Client: The target is the BD-FAE-like domain-containing protein from Blautia sp. An46, with this sequence: MKSSTGENSEIQTAAHGQVDAGTRQIFYLWEEGNMPSETEYTENNGGYADDPGFRPTVRTFPVPEETEVKGAVLICAGGAFQYRSDQYEGTPVAEALSQRGYQSFVVDYRLRPYTQEEGALDLARAVRFVRSHGEEYGIDQEDIAVMGFSAYLFCIRNQGSFCRGI

The starting nanobody, numbered sequentially along its chain, is: QVQLQESGGGSVQAGGSLTLSCAASGYDYERIFMGWFRQAPGKENEGVAAIYYDDDKTTYADSVKGRFTISRDNAKDTVYLRMNSLKPEDTAIYYCASLSVDSERHKIEMYWGQGTQVTVSS

Consultant: Every structure and binding outcome here is a prediction, with nothing measured.

Client: What does L to I at binder position 99 do?

Consultant: This CDR3 mutation ranks worse. It moves the side chain's branch closer to the backbone, but neither version docks convincingly, so contacts offer no explanation. The starting design remains the baseline.

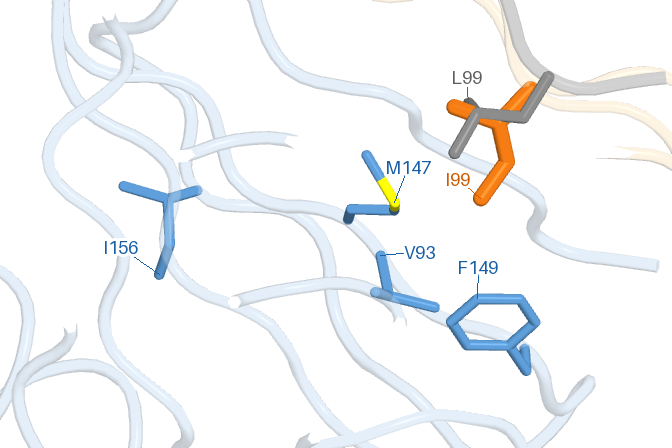
L to I at position 99, with the old side chain gray, the new one orange, and target V93, M147, F149 and I156 blue. The close-ups each come from a single predicted structure, whose polar contacts are dashed; only those that persist from model to model count as bonds in the text.

Client: And I to E at position 32, in CDR1?

Consultant: That is expected to hurt. A hydrophobic side chain becomes an acid, which is costly to bury, though without a reliable pose that reason is a guess.

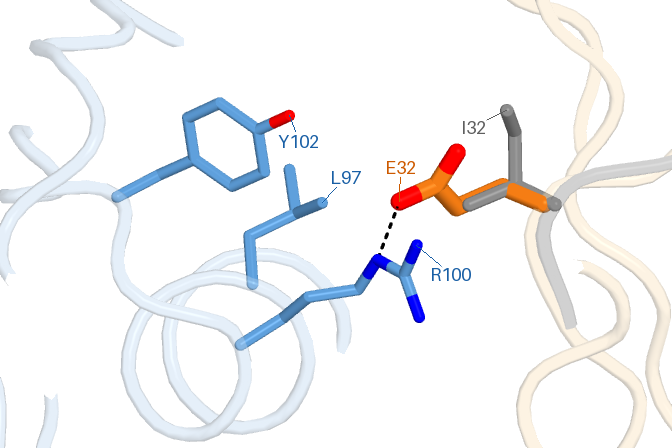
I to E at position 32, with the old binder laid onto the new pose, near target L97, R100 and Y102.

Client: What about K to Y at position 107?

Consultant: It ranks worse. CDR3 trades a flexible positive charge for an aromatic ring, and the binder's placement stays uncertain.

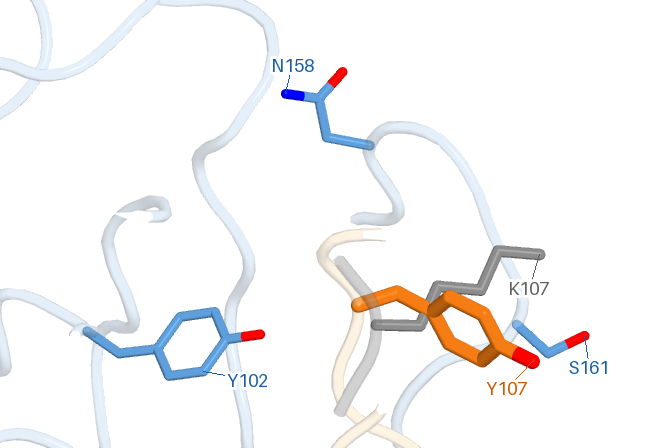
K to Y at position 107, with target Y102, N158 and S161.

Client: Y to Q at position 52, in CDR2?

Consultant: This mutant ranks below the baseline. Glutamine can still hydrogen bond but lacks the flat ring, and no dependable contacts show whether that matters.

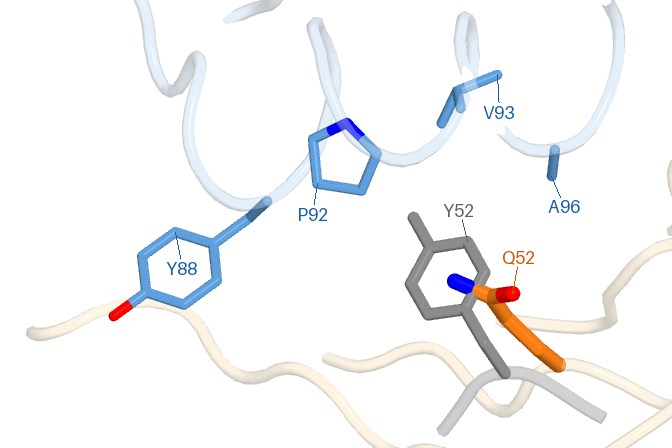
Y to Q at position 52, with target Y88, P92, V93 and A96.

Client: Take R to K at position 31, V to A at 101 and K to H at 107 together.

Consultant: The set is expected to hurt. CDR1 keeps its charge, while CDR3 loses some bulk and most of one positive charge. The docking is unresolved, and no single mutation can be blamed.

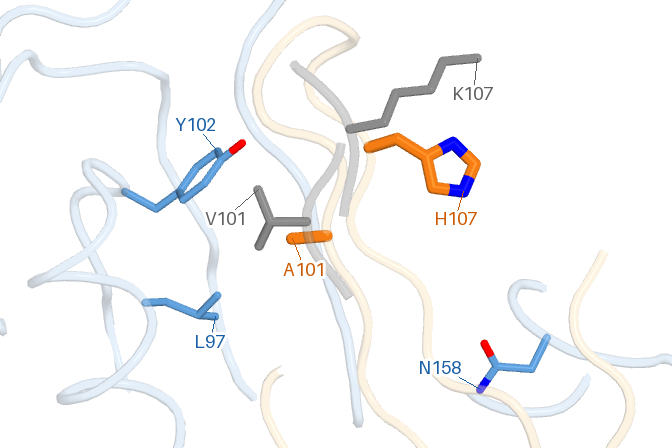
K to H at position 107 and V to A at 101, with target L97, Y102 and N158.

Client: How does L to R at position 99 fare?

Consultant: It ranks worse. A long, charged side chain replaces a greasy one in CDR3, with no trustworthy pose to interpret.

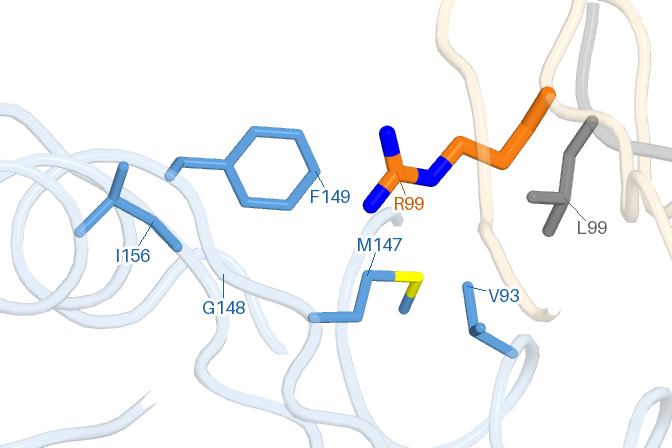
L to R at position 99, with target V93, M147, G148, F149 and I156.

Client: And V to A at position 101, H to Y at 106 and I to V at 108?

Consultant: Together they rank worse. Two hydrophobic CDR3 side chains shrink and a ring grows, but the binder still finds no definite site.

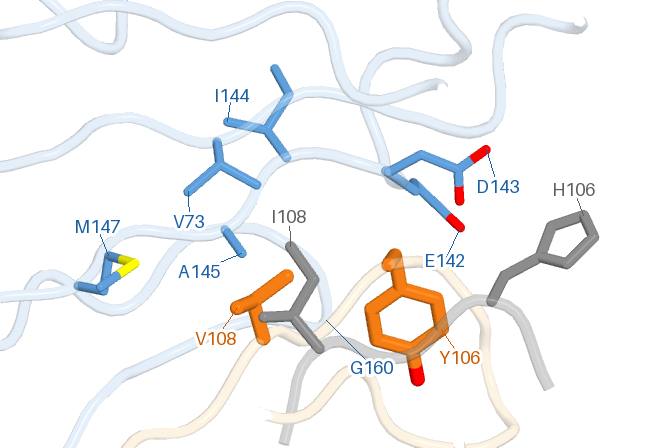
I to V at position 108 and H to Y at 106, with target V73, E142, D143, I144, A145, M147 and G160.

Client: What of Y to T at position 52, T to N at 59 and I to M at 108?

Consultant: The combination is expected to hurt. CDR2 loses a ring and gains an amide, and CDR3 gets a more flexible side chain. The complex is too uncertain to say why.

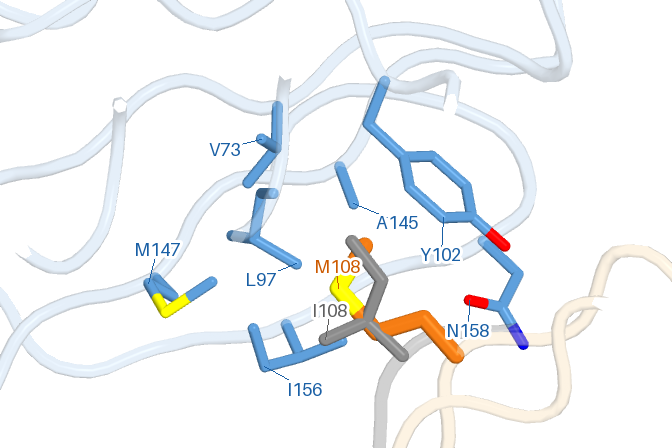
I to M at position 108, with target V73, L97, Y102, A145, M147, I156 and N158.

Client: R to A at position 31?

Consultant: Removing that CDR1 charge ranks worse, again without a credible pose. The baseline is still the starting design.

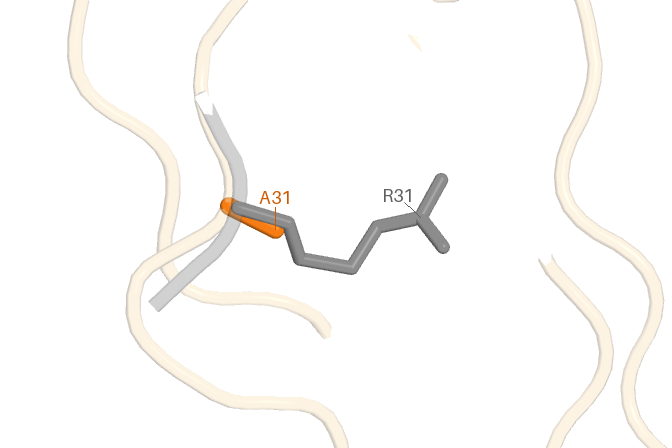
R to A at position 31, with no target residue close enough to draw.

Client: What happens with S to D at position 103?

Consultant: It is expected to help, and becomes the baseline. The binder now adopts a well-defined pose, with D103 in CDR3 forming a salt bridge to K70 on a target loop. That charge pairing, which serine cannot offer, may help settle the docking.

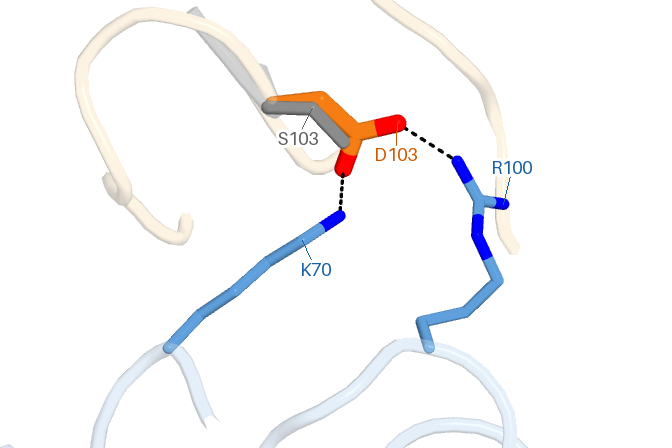
S to D at position 103, with target K70 and R100.

Client: From there, what about R to E at position 31, F to W at 33 and A to Y at 50?

Consultant: That mutant ranks far worse, and the defined pose disappears. In the baseline, binder R31 only grazes target R100, binder F33 rests against target F149, and binder A50 has no consistent partner. The larger rings might crowd the interface, but their effect cannot be separated from the charge reversal.

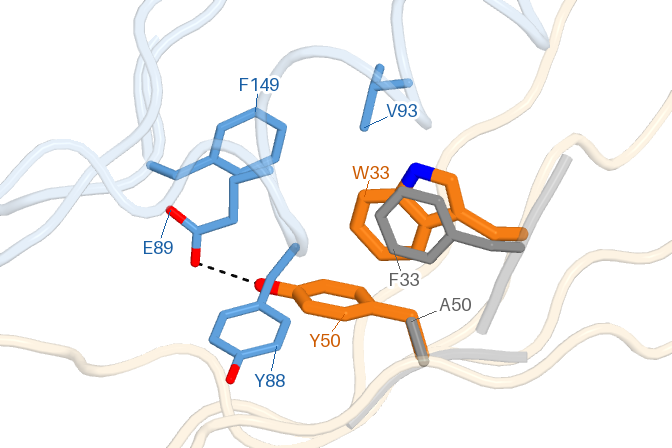
F to W at position 33 and A to Y at 50, with target Y88, E89, V93 and F149.

Client: And M to P at position 110?

Consultant: Proline is expected to hurt. The baseline's M110, in CDR3, lies against target F149, whereas the mutant no longer docks reliably. Proline probably gives up that hydrophobic contact and may also distort the backbone.

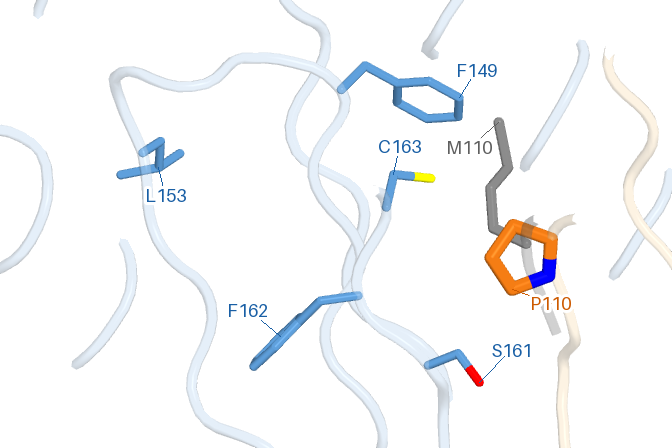
M to P at position 110, with target F149, L153, S161, F162 and C163.

Client: How about E to D at position 30, L to I at 99 and H to R at 106?

Consultant: This mutant ranks better, and all three mutations enter the baseline. In CDR1, E30 simply leans on target R100, while the shorter D30 forms a salt bridge with it. Binder L99 touches target L97 and M147, and I99 shifts to M147 and F149. Binder R106 keeps histidine's contact with target K70 and adds a hydrogen bond to the backbone of target V69.

Any of these could contribute. Isoleucine alone ranks worse in the starting design, so it may depend on context or just be carried along.

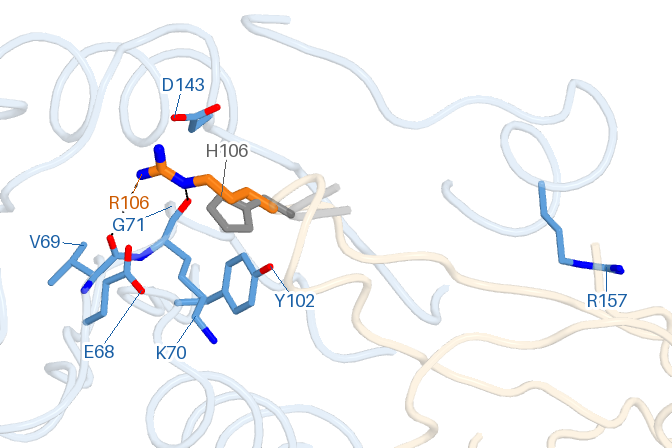
H to R at position 106, with target E68, V69, K70, G71, Y102, D143 and R157.

Client: What does Y to H at position 52 do?

Consultant: It ranks far better and becomes the baseline. Tyrosine sits against P92 and A96 on the target's helix, while histidine contacts P92 and the loop residue Y88. Elsewhere, binder N45 gains a backbone-to-backbone hydrogen bond with target A80, and binder T59 meets target Q87. Binder V101 moves from target Y102 to R100, binder D103 loses a salt bridge to that R100, and binder R106 leaves target K70.

A smaller ring plausibly lets the whole binder reseat. Smaller size alone may not suffice, since glutamine here ranks worse in the starting design, as does the mutant containing threonine.

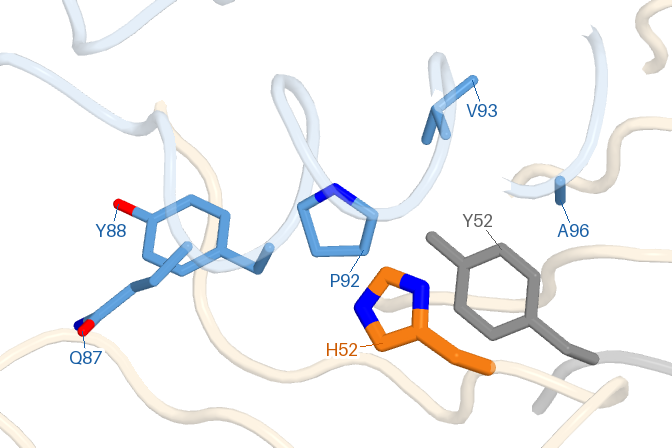
Y to H at position 52, with target Q87, Y88, P92, V93 and A96.

Client: And D back to S at position 103?

Consultant: It ranks about the same, so the baseline keeps aspartate. The salt bridge to target K70 fades to a glancing touch. Binder D30 rests more against target R100, while binder F33 loses target V93 and binder T59 loses target Q87. The bridge seems useful for establishing the pose but dispensable once other contacts support it.

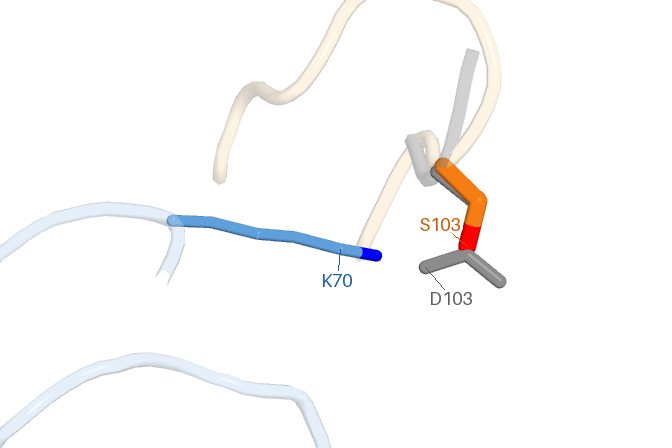
D to S at position 103, with target K70.

Client: What about I to Q at position 32, D to L at 54 and T to S at 59?

Consultant: These are expected to hurt greatly, and the docking becomes uncertain. In the baseline, binder I32 nestles against A96, L97 and R100 on the target's helix. In CDR2, D54 forms a salt bridge with target R100, and T59 touches target Q87 and Y88. The mutant makes a hydrophobic contact polar, removes a paired charge and drops a methyl group. Each could be costly, but none is isolated.

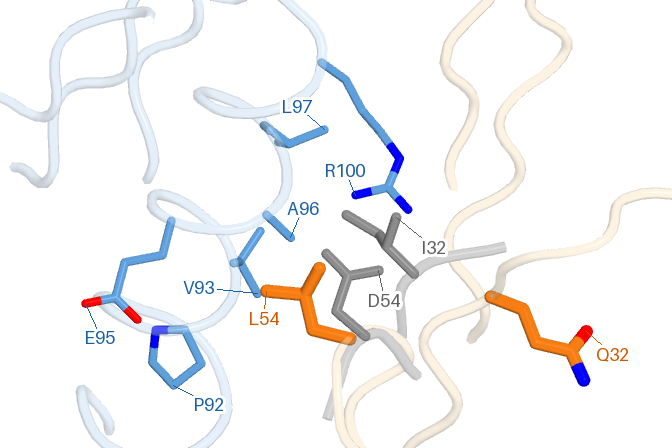
I to Q at position 32 and D to L at 54, with the mutant laid onto the baseline's pose, near target P92, V93, E95, A96, L97 and R100.

Client: And D to G at position 55?

Consultant: It ranks far worse. Neither residue has a lasting target contact, so direct interactions do not explain it. Binder I32 does lose target R100, and binder F33 loses target V93. Glycine may loosen CDR2 and unsettle neighboring CDR1.

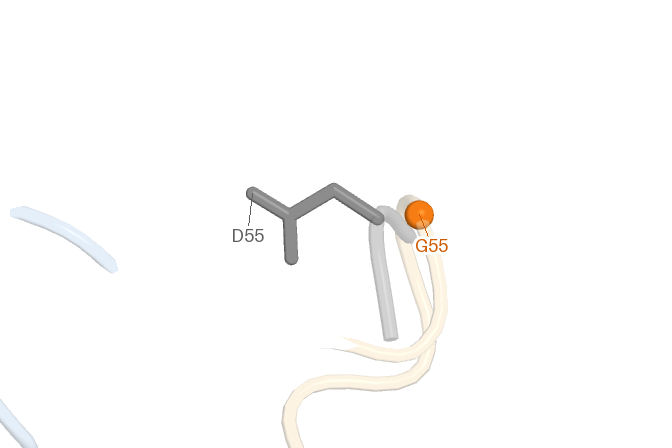
D to G at position 55, with no target residue close enough to draw.

Client: Which design comes out best overall?

Consultant: The one carrying E to D at position 30, Y to H at 52, L to I at 99, S to D at 103 and H to R at 106. It ranks far better than the start, with a confidently predicted interface. Its sequence is: QVQLQESGGGSVQAGGSLTLSCAASGYDYDRIFMGWFRQAPGKENEGVAAIHYDDDKTTYADSVKGRFTISRDNAKDTVYLRMNSLKPEDTAIYYCASISVDDERRKIEMYWGQGTQVTVSS

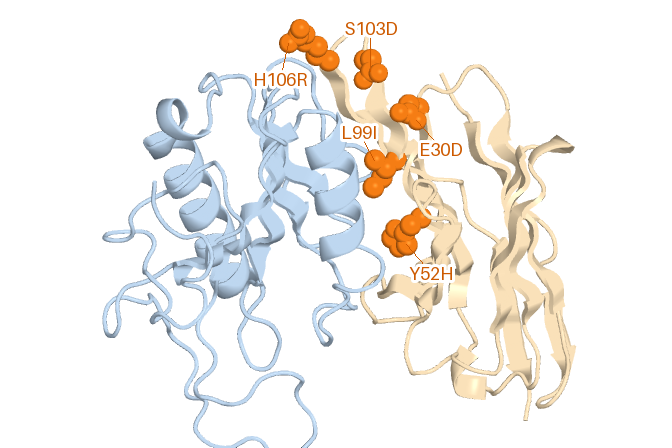
The whole final complex, with the target pale blue, the binder pale orange and side chains that differ from the start as orange spheres.

Client: So what does this target want from a binder?

Consultant: The predictions favor hydrophobic side chains at the center. Binder F33, F37, I99, M110 and W112 gather around target F149. Binder I32 covers target A96 and L97, and binder I108 meets target V73, L97, Y102 and F162. Against target Y88 and P92, they favor a compact histidine ring at binder position 52, the clearest single gain.

Around that center, they favor complementary charges: binder D30 and D54 at target R100, binder R106 at target E68, and framework E44 at target R112. Binder D103 pairs with target K70, though serine does about as well in the finished interface. The framework also contributes backbone hydrogen bonds, from binder N45 to target A80 and from binder G47 to target Y88. Many of these contacts are never probed individually.

The predictions disfavor proline at binder position 110 and glycine at 55, even though position 55 has no steady target partner. With less certainty, they also argue against polar replacements at 32, losing the acid at 54, and larger rings at 33 and 50 together.